# Fitting a nanobody to beta-microseminoprotein

How does a binder grip a surface that mixes exposed backbone, polar side chains and greasy patches? Backbone groups need precisely placed hydrogen-bond partners, while nonpolar side chains need snug cover from water. This site on beta-microseminoprotein presents both demands across a group of strands and loops.

Target sequence: MKSLLGTLVVLATFVTLCNSQCYLIPNKNVALNECQDLDGVSHPLNSVWKTKDCKECTCGQDAISCCNTAAIPVDYDTDKCQKIFNTETCTFTVVEKKDPGKTCAVTGWVL

Starting nanobody: QVQLQESGGGLVQAGGSLRLSCAASGNIFSIYAAGWYRQAPGKEREFVAAINPNGIPIYADSVKGRFTISRDNAKNTVYLQMNSLKPEDTAVYYCASKANRYWGQGTQVTVSS

Predicted complex (target, then binder):
């Protein structure tokens, strides 16, 4: 029981951290020294660009690598509070669902 | 490859102040959120403060009003001004950025009573 529970916690934590912070899109057009993103746009090898959802992406030989640029709130009361993303400032805030003018306590962030 | 290097740690009496610096070898703080975690012996690493690319700071409740995060993008450096220090602030302080992909080696802060 304890070793099984410990294994599940470690795996869930590892997968969540890897998936929530940066992701890869495999490059199927390696012969052209460029990457094609999910919208069909081509990017030169080693180029860097910013997405509309505020990620920074880089075209590598084998994949596009995209990472979050904003601090992400991860520990707060999800029953009473919700996170809101502002695409102009590329920032999250956590507010009460019933009164979005009031902020909520956040005890953990991923940078 | 960007490297982060903390400095400014040391021994200080309760009620004193220290200023931590985190220097980056490249220009990442105008692009990515950056900030500070700390870890006391036998405890889990905990969030302290962060600054978003737009300059908006975030603080853990335990440090609000005592700590101030800032940055100088021209120097590729983030600062943590720590005032009114308490023995409970004793920890190794780590700088982190770029979706927690870059971490410094840590700097020790020891607050004596």

Each variant applies substitutions to the working design, the best one so far, and is compared with it. Numbering runs sequentially along each chain rather than following an antibody scheme, and CDR1 to CDR3 are the nanobody's binding loops. All structures and binding effects here are computed, and only experiments could confirm them.

## G35K, P53H and N100S

Problem: Binder G35 grazes target L111, P53 rests on target T69, and N100 hydrogen-bonds to the L111 backbone. What happens with lysine, histidine and serine in their places?

Solution: The variant ranks far lower and is set aside. It yields no reliable pose, so its contacts cannot explain why. Crowding from lysine in place of glycine is one possibility.

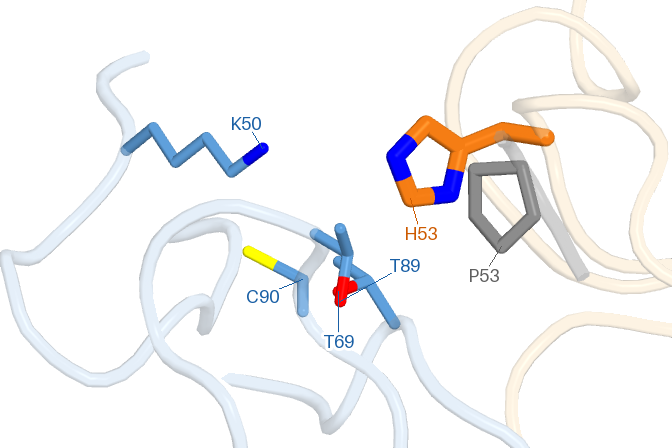
P53H, with the variant laid onto the earlier pose, shows the old side chain in gray, the new one in orange, and target K50, T69, T89 and C90 in blue. Throughout, dashed lines are the polar contacts of just the one model drawn; the text follows the consensus of the predictions, so the two can differ.

## P57T

Problem: Binder P57, in CDR2, makes no lasting contact with the target. Does threonine here make a difference?

Solution: P57T is predicted to improve binding and enters the working design. T57 has no steady contact either, but its neighbor I56 now packs against target T91. Removing proline's backbone constraint may let the loop settle more comfortably.

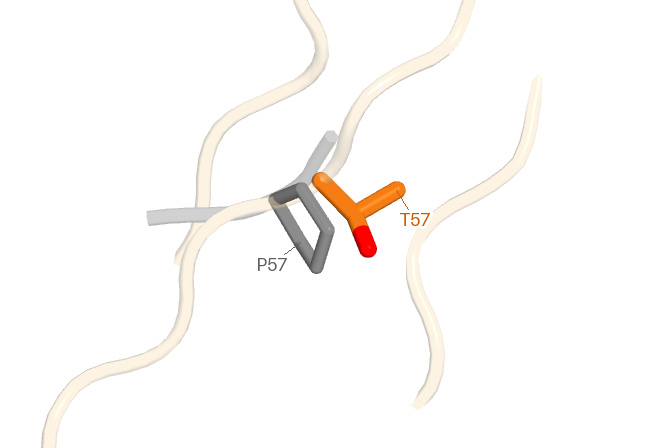
P57T is shown with no target residue close enough to draw.

## Y32F and A34S

Problem: In CDR1, Y32 hydrogen-bonds to target E56 and lies against E56, N68 and T69, while binder A34 only brushes target L111. What follows from removing a hydroxyl at 32 and adding one at 34?

Solution: The ranking is essentially unchanged, and the working design stays. F32 loses the hydrogen bond but keeps the packing and adds target C67, while S34 remains marginal. The extra packing may offset the lost bond.

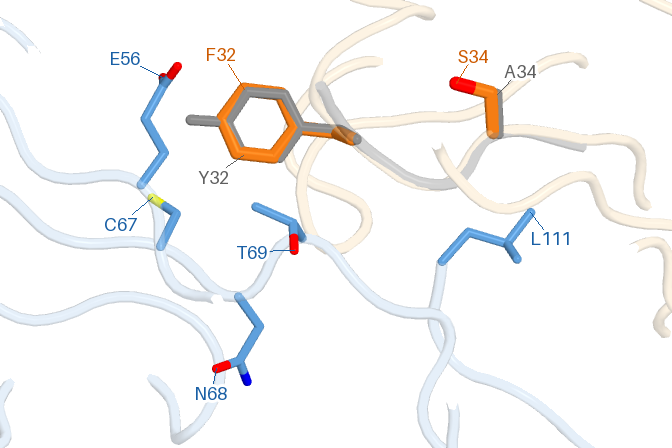
Y32F and A34S appear with target E56, C67, N68, T69 and L111.

## I58L, N100M and R101Y

Problem: Binder I58 sits against target W109. In CDR3, N100 contacts target V110 and bonds to the L111 backbone, while R101 skims target N19 and C22. How do leucine, methionine and tyrosine compare?

Solution: The calculation strongly disfavors them, and none is kept. L58 and M100 retain similar partners, but Y101 turns to target L17, and binder N52 loses its hold on target A71 and T91. The greasier CDR3 may shift the binder at CDR2's expense.

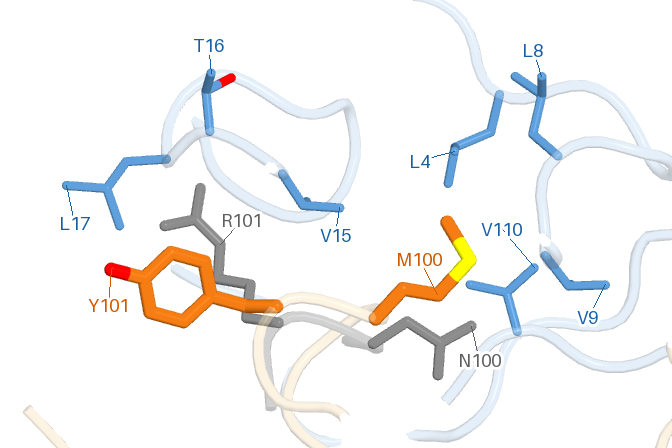
N100M and R101Y appear with target L4, L8, V9, V15, T16, L17 and V110.

## I31N, Y32F and K98G

Problem: Binder I31 leans on target E56, and Y32 bonds to that glutamate while also covering target N68 and T69. In CDR3, K98 scarcely reaches target C67 and L111. What do asparagine, phenylalanine and glycine do here?

Solution: This variant ranks higher and becomes the working design. F32 again trades its hydrogen bond for contact with target C67, and binder A99 and R101 now join it there. N31 and G98 make only faint contact, and binder N100 loses a bond to target L111. Since Y32F also appeared in a neutral variant, the other substitutions probably contribute, perhaps because removing lysine lets CDR3 close over the nonpolar cysteine.

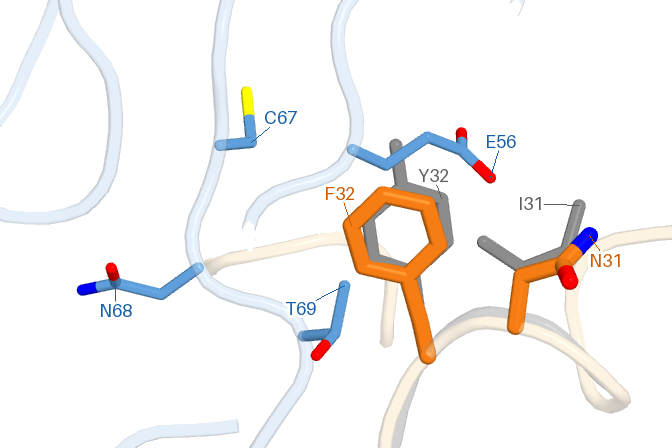
Y32F and I31N appear with target E56, C67, N68 and T69.

## N52D and R101S

Problem: Binder N52 hydrogen-bonds to the backbone of target A71 and touches T91, while binder R101 lies on target C67. How do aspartate and serine fare?

Solution: The variant is predicted to bind far worse and is dropped. No dependable pose emerges. Aspartate cannot donate a side-chain hydrogen bond as asparagine can, and serine lacks arginine's reach, so either could be responsible.

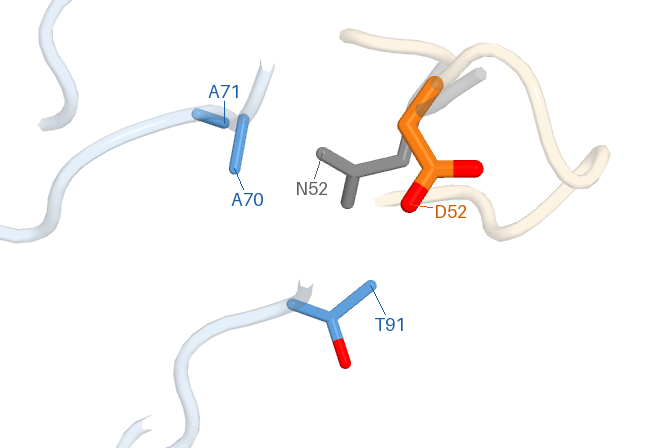
N52D, laid onto the earlier pose, appears with target A70, A71 and T91.

## G98L

Problem: Binder G98 has only glancing contact with target L111. What does a leucine side chain change?

Solution: G98L is predicted to impair binding severely, so glycine stays. L98 forms a backbone hydrogen bond with target L111, and binder N100 swaps its backbone pairing with L111 for another bond to it. Binder Y37 loses its own L111 bond, and A99 leaves target C67. Bulk at 98 seems to rearrange CDR3 around the target's last residue.

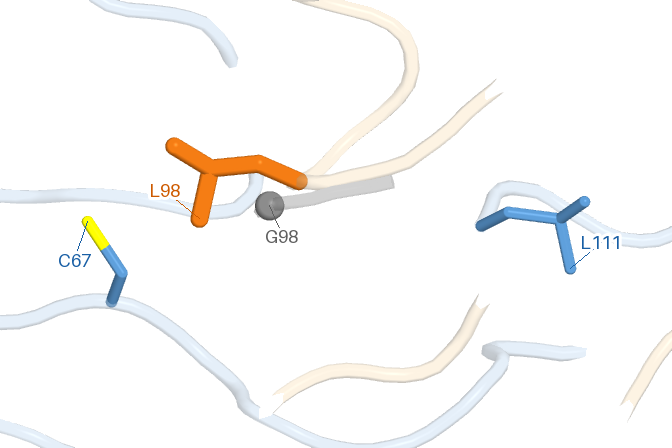
G98L appears with target C67 and L111.

## F32H and R101K

Problem: Binder F32 spans target E56, C67, N68 and T69, and binder R101 shares C67. What is the effect of a more polar ring and a different positive side chain?

Solution: The pair ranks far lower and is discarded. H32 hydrogen-bonds to target E56 and packs only there, while K101 finds no steady partner. Binder A99 leaves target C67, and the bonds to target L111 reshuffle. Uncovering C67 likely costs more than the new bonds return.

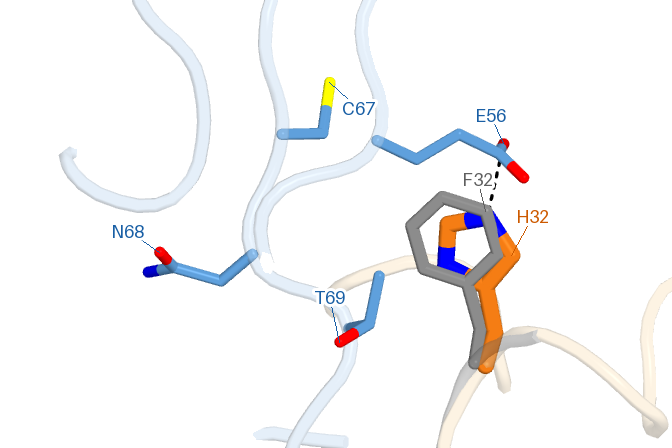
F32H appears with target E56, C67, N68 and T69.

## G35D, N54R and I56Q

Problem: Binder G35 lies just within reach of target L111. In CDR2, N54 bonds to the backbone of target T89 and I56 rests on target T91. What comes of aspartate, arginine and glutamine?

Solution: The calculation heavily disfavors this variant, and the working design stands. There is no trustworthy pose to interpret. Both variants with a charge at 35 behave this way, which hints at a tight space, but each also carries other substitutions.

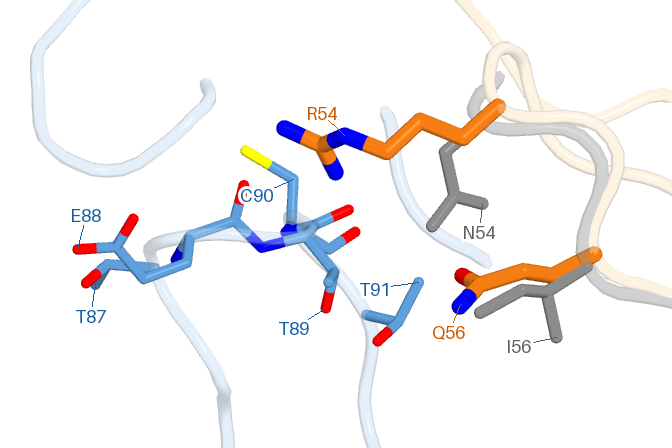
N54R and I56Q, laid onto the earlier pose, appear with target T87, E88, T89, C90 and T91.

## N31Y and I56N

Problem: Binder N31 brushes target E56 and T69, while I56 packs against target T91. What if 31 becomes aromatic and 56 polar?

Solution: The variant is predicted to bind worse and is not kept. Y31 settles on target E56 and N56 still meets T91, but binder R101 loses target C67. That loss may matter, as may a poorer match between asparagine and T91's methyl group.

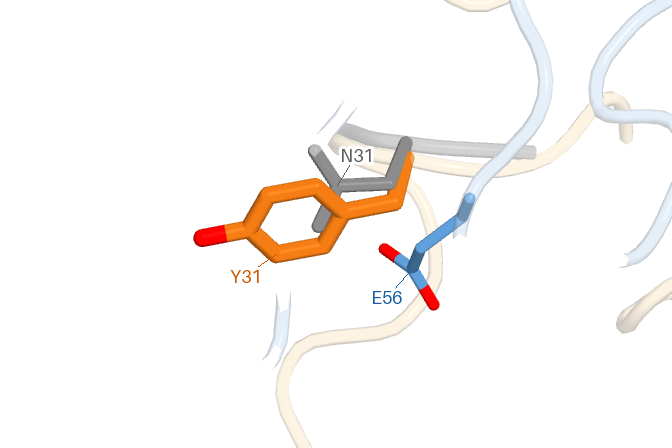
N31Y appears with target E56.

## N52Q, A99G and R101E

Problem: Binder N52 engages target A71 and T91. Binder A99 touches target Q21 and C67 and pairs with the L111 backbone, and binder R101 also covers C67. How do a longer amide, a glycine and a reversed charge perform?

Solution: Together they rank lower and are left behind. Q52 touches target A70 and bonds to the A71 and C90 backbones, but G99 and E101 hardly meet the target. Binder F32 loses much of its packing, although A33 and N100 gain bonds to target L111 and W109, respectively. The added hydrogen bonds apparently do not repay the lost packing.

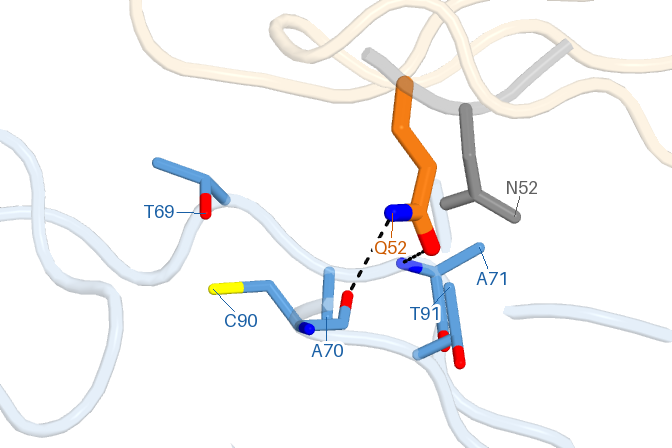
N52Q appears with target T69, A70, A71, C90 and T91.

## F32L

Problem: The ring of binder F32 covers target E56, C67, N68 and T69. How does leucine, nonpolar but branched, compare?

Solution: F32L is predicted to impair binding, so phenylalanine remains. Leucine reaches only target E56 and T69, and binder A99 also slips off C67. This lone substitution suggests that the patch needs a broad, flat side chain as well as a hydrophobic one.

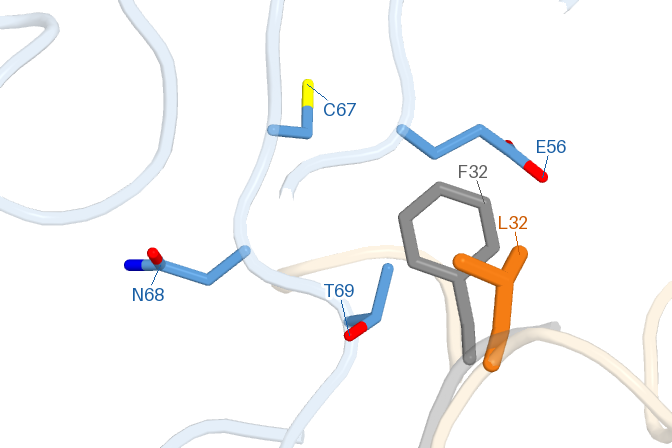
F32L appears with target E56, C67, N68 and T69.

## I58E

Problem: Binder I58, in CDR2, lies against target W109. What happens when it becomes a charged glutamate?

Solution: The variant ranks about level, and isoleucine is retained. E58 still packs against the tryptophan, plausibly through its methylene groups while the charge stays in water.

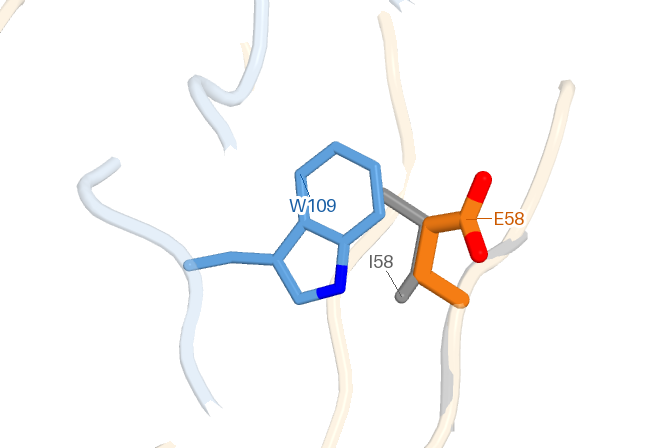
I58E, with the old binder laid onto the new pose, appears with target W109.

## A33S and A34S

Problem: Binder A33 pairs backbone to backbone with target T69 and touches A70 and A71, while binder A34 grazes target L111. What does a hydroxyl on each do?

Solution: The calculation favors this variant, which becomes the working design. S33 keeps alanine's contacts and adds hydrogen bonds to the backbones of target T69 and A71. Binder N52 leaves target A71 and T91 to bond with the T89 backbone, and S34 stays peripheral. A small hydroxyl satisfying exposed backbone makes S33 the likelier contributor, though it is not tested alone.

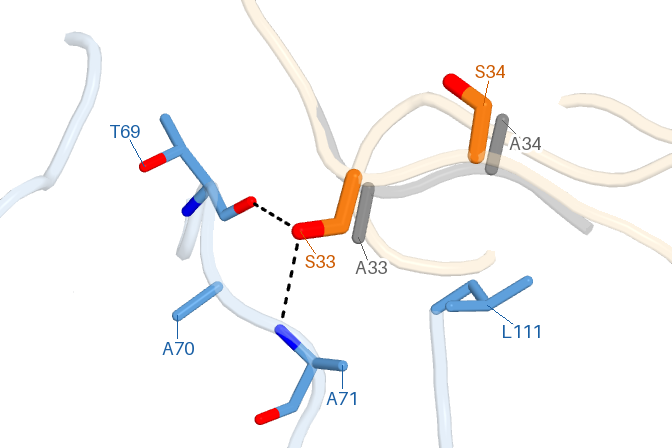
A33S and A34S appear with target T69, A70, A71 and L111.

## F32Y and S34R

Problem: Binder F32 lies across target E56, C67, N68 and T69, and binder S34 skims target L111. What results from restoring tyrosine and introducing arginine?

Solution: The variant is predicted to bind much worse and is set aside. Y32 keeps the ring's packing, and both it and binder N31 bond to target E56. R34 still scarcely meets L111, while binder S33 and A99 lose their packing on target A70 and C67, respectively. Tyrosine seemed tolerable earlier, so arginine's bulk is the stronger suspect.

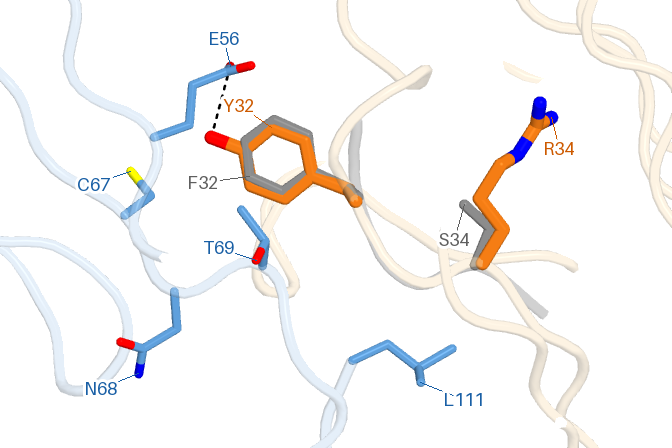
F32Y and S34R appear with target E56, C67, N68, T69 and L111.

## I56T and A96T

Problem: Binder I56 now rests on target T89 and T91, while A96, in CDR3, just reaches target L111. How does threonine suit these positions?

Solution: The variant ranks lower, leaving the working design unchanged. Binder T96 and N100 pack against target L111, but T56 keeps only a faint touch on T91. Binder N52 returns from target T89 to A71 and T91, S33 loses a bond to target T69, and N100 leaves target V110. The shorter side chain at 56 may loosen CDR2, though A96T could also disturb the fit.

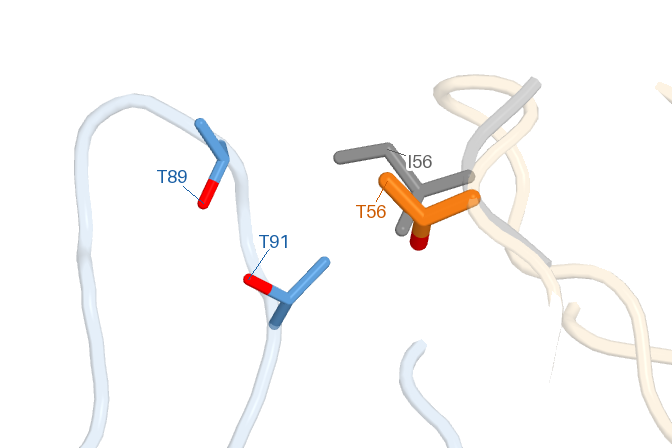
I56T appears with target T89 and T91.

## The design with I31N, Y32F, A33S, A34S, P57T and K98G

The best design overall carries these substitutions. It ranks far higher than the starting nanobody, and its interface is predicted with confidence.

Final sequence: QVQLQESGGGLVQAGGSLRLSCAASGNIFSNFSSGWYRQAPGKEREFVAAINPNGITIYADSVKGRFTISRDNAKNTVYLQMNSLKPEDTAVYYCASGANRYWGQGTQVTVSS

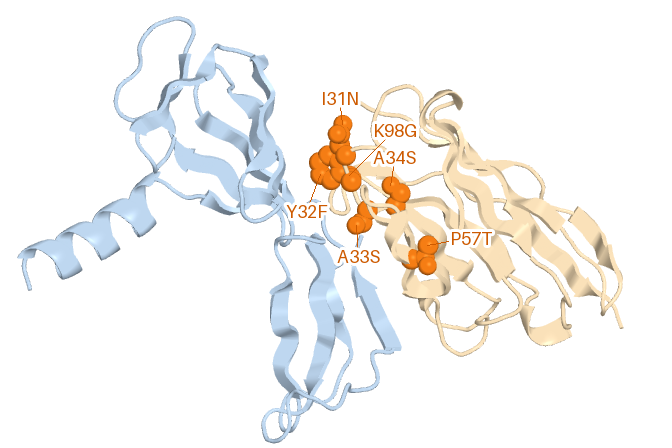
The whole final complex shows the target in pale blue and the binder in pale orange, with side chains that differ from the start as orange spheres.

## What this target wants from a binder

In CDR1, the predictions favor a broad aromatic ring at 32, covering target E56 and C67 through T69. Next to it, they favor a small side chain at 33, where serine bonds to the target's backbone.

In CDR3, they favor glycine at 98, with A99 and R101 closing over target C67 and N100 pairing with the target L111 backbone. Framework residues Y37 and F47, helped by binder A50 and I58, hold target W109 and L111. Position 58 also tolerates glutamate.

In CDR2, the favored arrangement has asparagines at 52 and 54 bonding to the target T89 backbone, a nonpolar isoleucine at 56 against target T89 and T91, and threonine rather than proline at 57.

The predictions argue against leucine at binder positions 32 and 98. Less directly, because the evidence comes from combined substitutions, they discourage bulky or charged residues at 34 and 35, polar replacements at 56, and giving up R101. Added hydrogen bonds are not favored when they come with lost packing around target C67.